Engineer: The target is the OSCP/delta subunit of the ATPase F1 complex, from an uncultured organism, and the sequence may cover only one domain of it. The binder is a 64-residue minibinder.
Target sequence: MKSVEVADRYAQALYELGVEEDKLDGIQEDLSEVSQMVDSNDYLMDFLVHPLVPNEDKEGVLEEVLGESLLRETLNFLKLLVNKDREGYLPLIYERLRKIRRDEQEIIEVELTVPPDLNSDEFVDDVKSRIDNLLEKSVYITKVTEDANLIGGIRLKVGEQIIDGSVQGELEGLREHILEGGSNGRN
Starting binder sequence: MSRRIERWAERIALKMFRVLLRLMKRFDDDDEARRAVLRLMRKMARGDPGGEIRRLLRRVLEDD

A model of the two together, with the target as the first chain:
């Protein structure tokens, strides 16, 4: 199992480089596309992690195929991962970079649990839109799950805090929690 | 998947396969290494969108 702590260190370093060089958006787009490529073609990752393939061959393939398409910073980062035998972390590093950016943009991350009769894209989008409007901030729903025991209500998880109740009550409760600065306003 | 990502996948797969062909020759007297490399080559052939990898693999299997 890959360590989130390791991925976070690489993602943080890449974030800092992107900010310093003013290339963060481009680096993130590059990683998104490379990650999609390896996720859709599992033999590519098998090659990159293969113990019998020398690192210089792995790096050479990356340079030859991607070198004219990726930012130099992104390509050099991929080569670094290969050199450190961390290429298998690439998808997790991408997700951790996205999380760092959401945190820096003050985007509110919410895990949403719904009853089966309300598990639709239309309802989830409606909940997101209502929260966006109430808070005048962006909300990112990281996960949608079902719970058959939620009769007529929803559950919202924001950080470690769980807000549970009717749909209308949940949205009002979240609004008050956010606008009142939460329970730890001294920090 | 975008056309850009599809083109990348096709080009990188072919380049990777050529690396594996070279490794097969380098591991001429190491049956375990050759089987490991060949296993990956066969996996790549199953996902071959242009058919070129399957053609190259067939030639390897016919050659000694």
What does the site look like?

Analyst: In its family, this subunit helps join the catalytic F1 part of ATP synthase to the peripheral stalk. The site is mostly helical, with a loop around target residues His50 to Pro54. It mixes oily side chains (Leu44, Phe47, Leu48, Val61, Val65) with acids (Glu33, Asp42, Asp46, Asp57, Glu64). The binder answers in kind. Its first helix lays Ile12, Met16, Val19, Leu20 and Leu23 against the oily residues, while Arg4, Lys15 and Arg22 form salt bridges with Glu33, Glu64 and Asp57. Its second helix adds Leu40, Lys43 and Met44. One caution: the structures are models, and whether each mutation strengthens or weakens binding is likewise a computed prediction that no experiment has checked.

Engineer: Start with V19Y, on the first helix. What does it do?

Analyst: Val19 rests on the target's Phe47 and Asp57. With tyrosine there, the modelled interface deteriorates, so the starting binder remains the working design. Tyr19 keeps both contacts, reaches Val53 and hydrogen-bonds to Asp57, but the binder's Arg22 loses its salt bridge with that same Asp57. Trading a charge pair for a neutral hydrogen bond may be part of the cost.

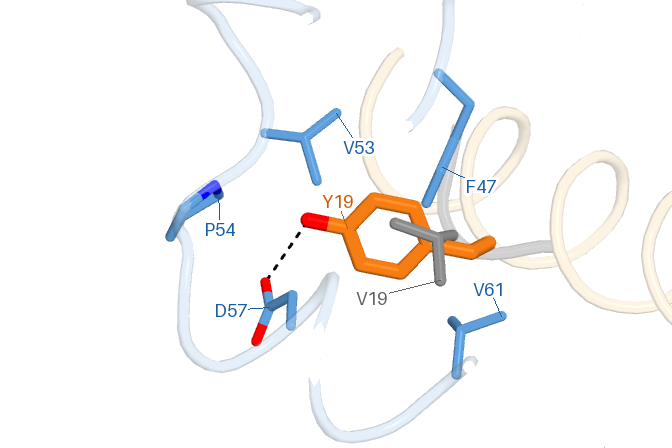
Close-up of V19Y near target residues Phe47, Val53, Pro54, Asp57 and Val61, with the old side chain gray, the new one orange and the target's residues blue. These views use one predicted model apiece and draw its polar contacts as dashes; only those that persist from model to model count as bonds in the text.

Engineer: Next is E62D, on the third helix.

Analyst: Glu62 has no steady contact with the target. The mutation is predicted to be tolerated, with no real change, and the working design stays as it is. Asp62 has no steady contact either. Both side chains are acidic and sit away from the interface, which probably explains the neutral result.

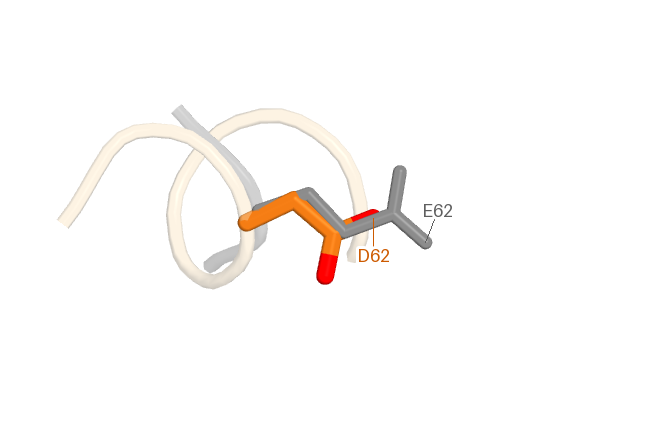
Close-up of E62D, where no target residue is close enough to be drawn.

Engineer: What about I12Q, back on the first helix?

Analyst: Ile12 sits among the target's Met37, Leu44, Val61 and Val65, all oily. This variant is predicted to be severely damaging, and it is set aside. The model doesn't settle on a reliable placement for it, so there are no new contacts to interpret. The likely problem is polarity: glutamine's amide is poorly matched to such greasy surroundings.

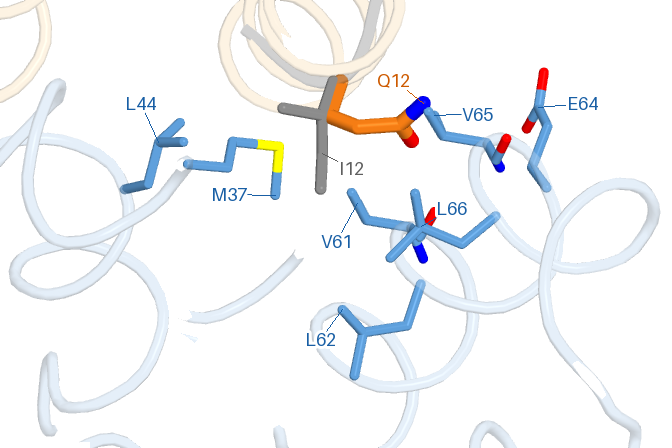
Close-up of I12Q, laid onto the earlier design's pose, near target residues Met37, Leu44, Val61, Leu62, Glu64, Val65 and Leu66.

Engineer: And R11L, one position earlier?

Analyst: Arg11 lies against the target's Val65 and makes no salt bridge. Swapping it for leucine is expected neither to help nor to hurt, so arginine stays. Leu11 touches the same valine. The charge seems to matter little here, perhaps because it has no acidic partner in the model.

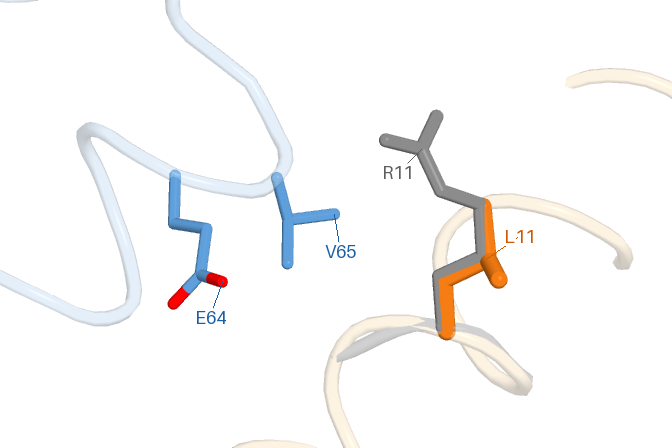
Close-up of R11L near target residues Glu64 and Val65.

Engineer: K43Y moves to the second helix. How does it compare?

Analyst: Lys43 forms salt bridges with the target's Asp42 and Asp46 and also touches Tyr43 of the target. The tyrosine variant is expected to hurt binding, and the working design keeps its lysine. Tyr43 of the binder still contacts all three residues and hydrogen-bonds to Asp42. Being neutral, though, it can't form a salt bridge with either acid, which is the probable reason for the loss.

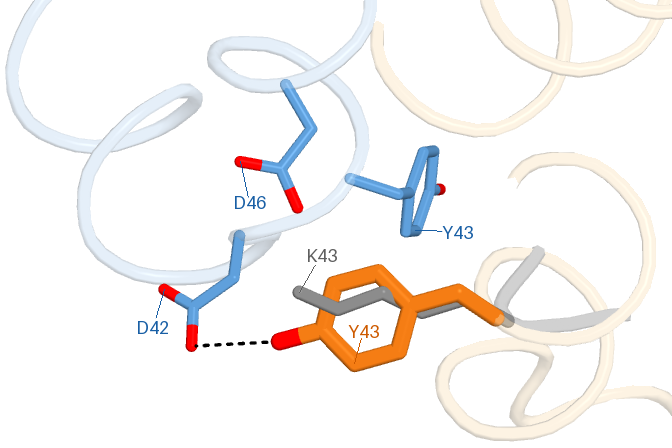
Close-up of K43Y near target residues Asp42, Tyr43 and Asp46.

Engineer: Now L23P, toward the end of the first helix.

Analyst: Leu23 covers the target's Val53 and Pro54. With proline, the modelled interface deteriorates badly, and the variant is dropped. Pro23 loses both contacts and only grazes Leu52. Proline also fits poorly within a helix, so a disturbed backbone is a plausible cause.

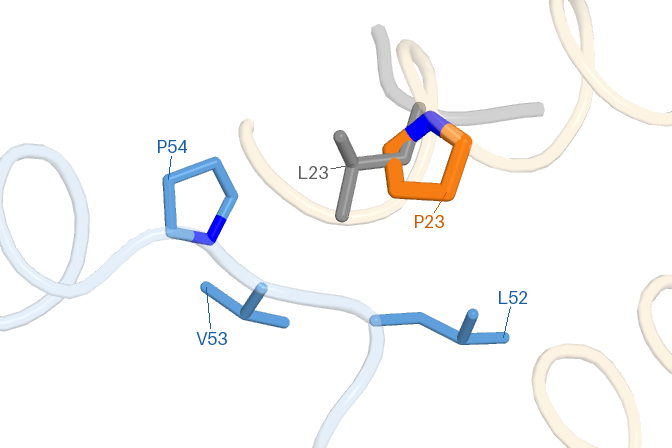
Close-up of L23P near target residues Leu52, Val53 and Pro54.

Engineer: K15R keeps the positive charge. Does that matter?

Analyst: Lys15 touches the target's Val61 and Glu64 and forms a salt bridge with Glu64. The mutation is predicted to be tolerated, about level with the working design, which therefore doesn't change. Arg15 keeps the salt bridge and both contacts and adds Val65. Like charge replacing like charge is the simplest explanation.

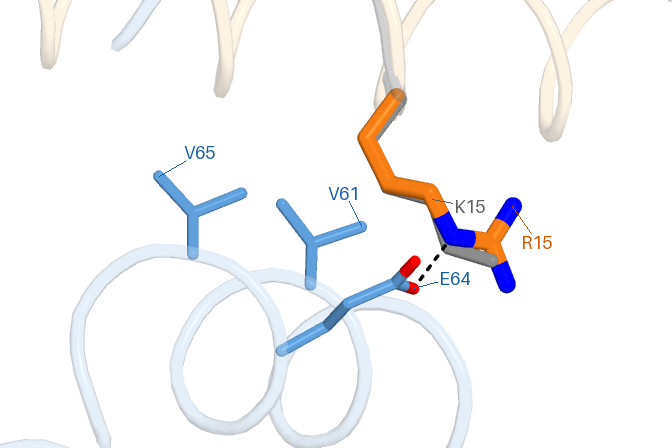
Close-up of K15R near target residues Val61, Glu64 and Val65.

Engineer: Try M44I on the second helix.

Analyst: Met44 leans on the target's Tyr43. The modelled interface holds steady with isoleucine, and methionine is retained. Ile44 touches the same tyrosine, while the binder's Met16 gains contact with Tyr43 and gives up Leu48. One oily side chain appears able to stand in for another here.

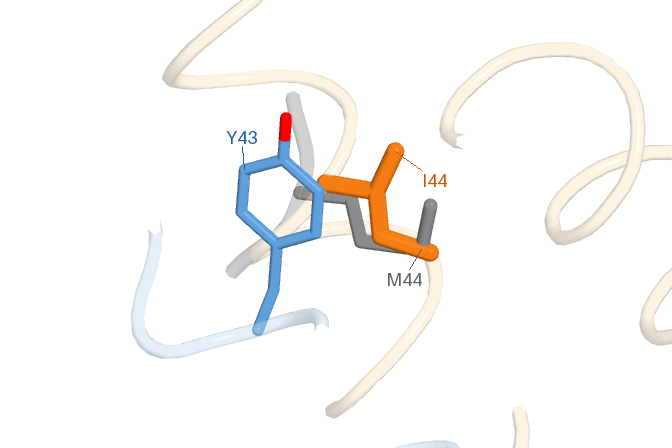
Close-up of M44I near target residue Tyr43.

Engineer: M16L is also oily for oily. Same question.

Analyst: Met16 touches four target residues: Leu44, Phe47, Leu48 and Val61. Leucine at this position is predicted to be severely damaging, so Met16 stays. Leu16 keeps three of those contacts, losing Leu48 and gaining Tyr43, and the binder's Leu23 no longer reaches Pro54. Those shifts look too small to explain so large a drop, so the reason remains open.

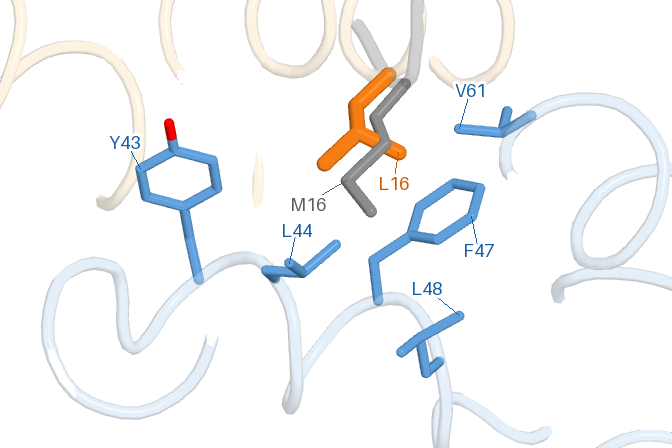
Close-up of M16L near target residues Tyr43, Leu44, Phe47, Leu48 and Val61.

Engineer: What does F27Y do?

Analyst: Phe27 rests on the target's Leu52. Tyrosine is predicted to be tolerated, with no gain worth carrying forward. Tyr27 stays on Leu52 and adds a side-chain hydrogen bond to that residue's backbone. The aromatic ring is common to both versions, which may be what counts.

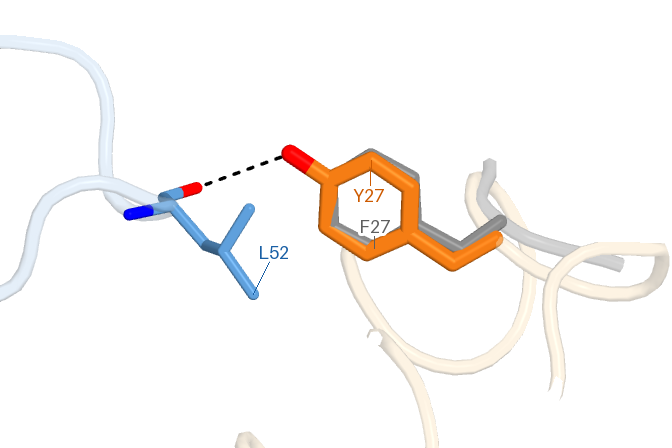
Close-up of F27Y near target residue Leu52.

Engineer: Position 23 again, this time L23Y.

Analyst: The working design still has Leu23 on the target's Val53 and Pro54. The tyrosine variant is expected to hurt, though less than proline did, and leucine is kept. Tyr23 holds on to Pro54, loses Val53, and both touches and hydrogen-bonds to Asp57. The new polar contact apparently doesn't repay the lost oily one.

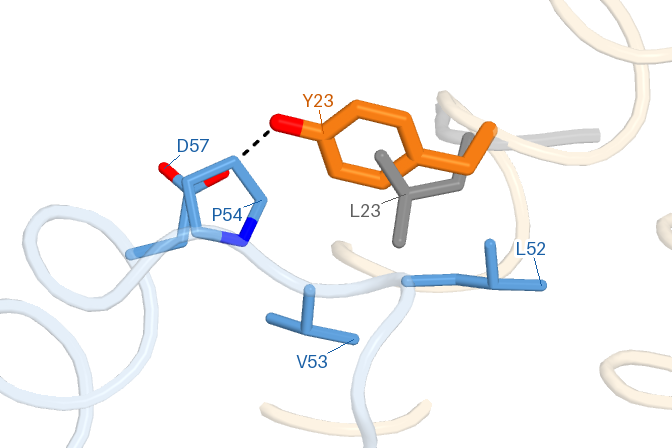
Close-up of L23Y near target residues Leu52, Val53, Pro54 and Asp57.

Engineer: A36L puts a larger side chain on the second helix. What follows?

Analyst: Ala36 comes only marginally close to the target's His50 and Leu52. The modelled interface is essentially unchanged, and so is the working design. Leu36 does settle against Leu52, as its greater size would allow, but that extra contact brings no predicted benefit.

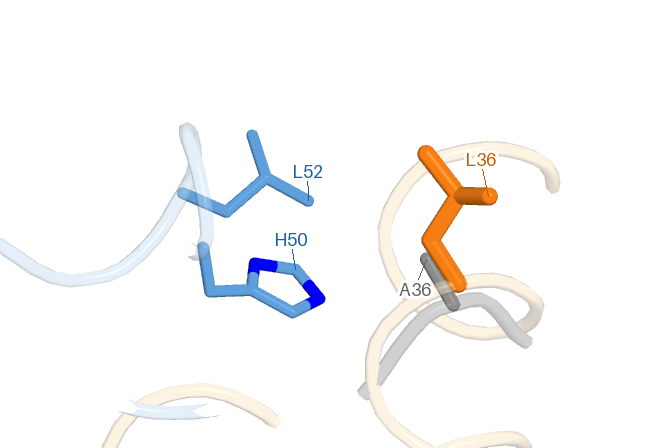
Close-up of A36L near target residues His50 and Leu52.

Engineer: And K15H, at a position already visited?

Analyst: Lys15 has its salt bridge with the target's Glu64, plus contact with Val61. Histidine is predicted to be tolerated, again without an advantage, so lysine remains. His15 touches Val61, Glu64 and Val65 but shows no salt bridge. Meanwhile the binder's Arg11 makes a side-chain hydrogen bond to the backbone of Val65. It seems this salt bridge isn't essential as long as the contacts persist.

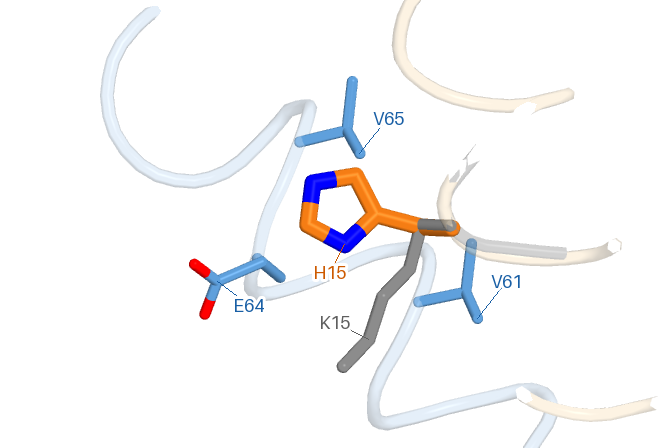
Close-up of K15H near target residues Val61, Glu64 and Val65.

Engineer: M16R introduces a charge at position 16.

Analyst: Met16 is the residue lying on Leu44, Phe47, Leu48 and Val61 of the target. Arginine here is predicted to be severely damaging, and the variant is rejected. Its modelled placement is too uncertain to supply contacts. A positive charge facing four oily side chains is the likely fault.

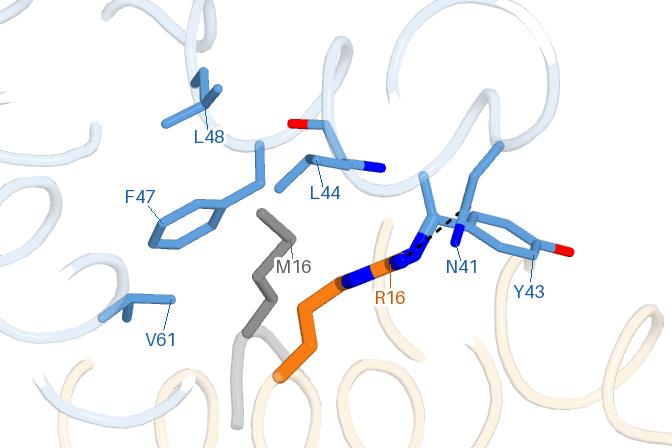
Close-up of M16R near target residues Asn41, Tyr43, Leu44, Phe47, Leu48 and Val61.

Engineer: L40K does something similar on the second helix. How does it fare?

Analyst: Leu40 touches the target's Asp46 and Phe47. With lysine the modelled interface deteriorates sharply, and the working design keeps leucine. Lys40 stays near Asp46, hydrogen-bonds to its backbone and reaches His50, but Phe47 is lost. Elsewhere, the binder's Lys43 loses its salt bridge with Asp42, and Met16 loses Val61. Replacing an oily side chain with a charged one beside Phe47 probably accounts for some of this.

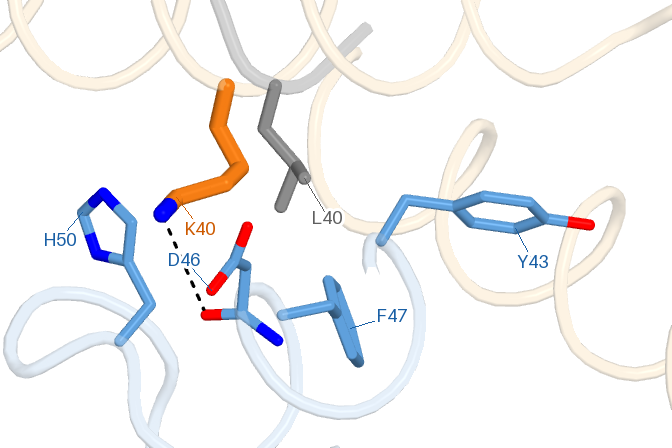
Close-up of L40K near target residues Tyr43, Asp46, Phe47 and His50.

Engineer: Consider A9S, on the first helix.

Analyst: Ala9 contacts the target's Met37. Serine is expected to make no real difference, so alanine stays. Ser9 gives up Met37 and hydrogen-bonds to Asn41. A small polar contact replacing a small oily one may roughly balance out.

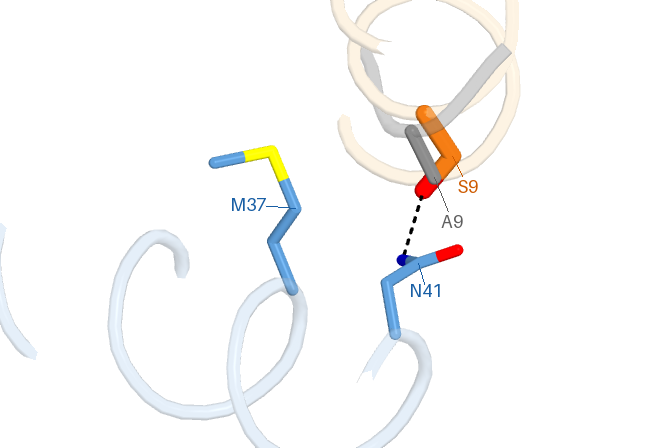
Close-up of A9S near target residues Met37 and Asn41.

Engineer: W8L removes a large aromatic. What happens?

Analyst: Trp8 touches the target's Glu33, Met37, Leu66, Ser69 and Leu70, and hydrogen-bonds to Ser69. The mutation is predicted to be advantageous, by a clear margin, and W8L becomes the working design. Leu8 touches only Ser69. Nearby, the binder's Ile12 gains Leu66 but loses Met37, and Lys15 gains Val65. On balance contacts are lost, so they don't explain the improvement.

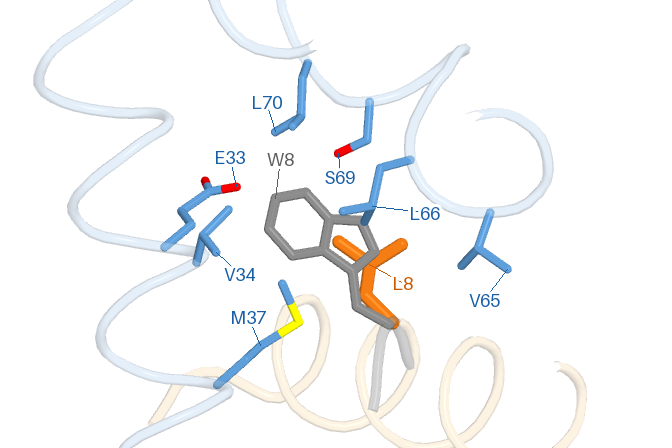
Close-up of W8L near target residues Glu33, Val34, Met37, Val65, Leu66, Ser69 and Leu70.

Engineer: With Leu8 in place, what does I12L do?

Analyst: In this working design, Ile12 touches the target's Leu44, Val61, Val65 and Leu66. The modelled interface improves plainly once more, and I12L is carried forward alongside W8L. Leu12 keeps the first three contacts and loses Leu66. The binder's Ala13 drops Tyr43, while the backbone of Gly47 hydrogen-bonds to it. Leucine preserves the oily character of the position, but the contacts don't show why it should beat isoleucine.

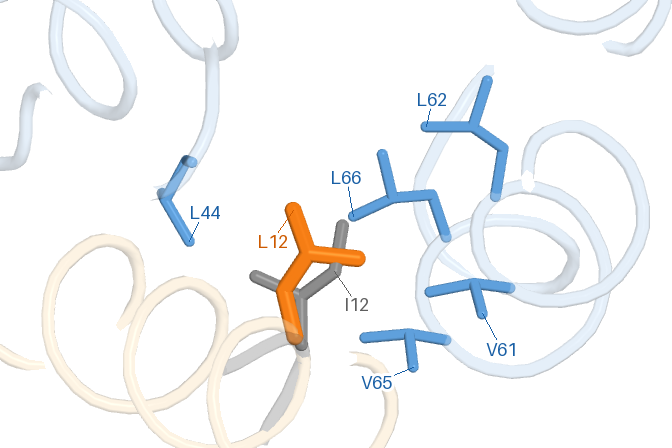
Close-up of I12L near target residues Leu44, Val61, Leu62, Val65 and Leu66.

Engineer: So which design comes out on top?

Analyst: The one carrying W8L/I12L, predicted to be far better than the starting binder.
Final binder sequence: MSRRIERLAERLALKMFRVLLRLMKRFDDDDEARRAVLRLMRKMARGDPGGEIRRLLRRVLEDD

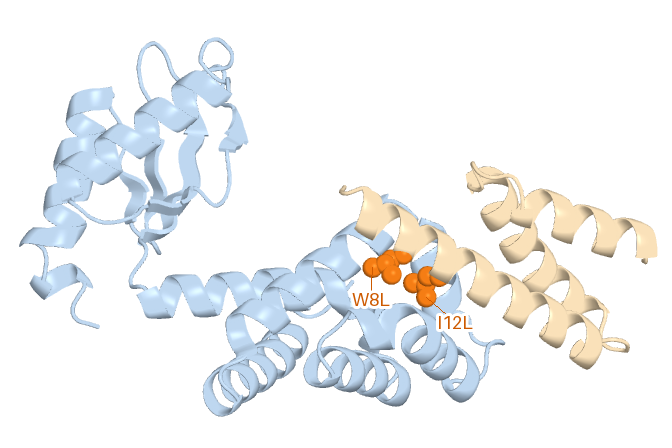
The whole final complex, with the target pale blue, the binder pale orange and the side chains that differ from the start shown as orange spheres.

Engineer: What does this target want from a binder?

Analyst: The predictions favor an oily stripe along the first helix, continued by Leu40 on the second. Position 12 wants an oily side chain: glutamine is heavily penalized, and leucine beats isoleucine, though only with Leu8 present. Position 16 wants methionine specifically, since both leucine and arginine fail there. Leu23 outperforms tyrosine and proline, Val19 outperforms tyrosine, and Leu40 outperforms lysine.

Charge helps where it meets the acids. Lys43, facing Asp42 and Asp46, is favored over tyrosine, whereas position 15 accepts lysine, arginine or histidine beside Glu64. Arg4 and Arg22 keep their salt bridges in the final model, but neither is mutated, so their importance is untested.

Positions 9, 11, 27, 36, 44 and 62 tolerate the single change tried at each. At position 8, leucine is preferred to tryptophan, a reminder that more contacts needn't mean a better prediction. What to avoid is polar or charged side chains against the oily patch, proline within the first helix, and giving up Lys43's charge for one more hydrogen bond.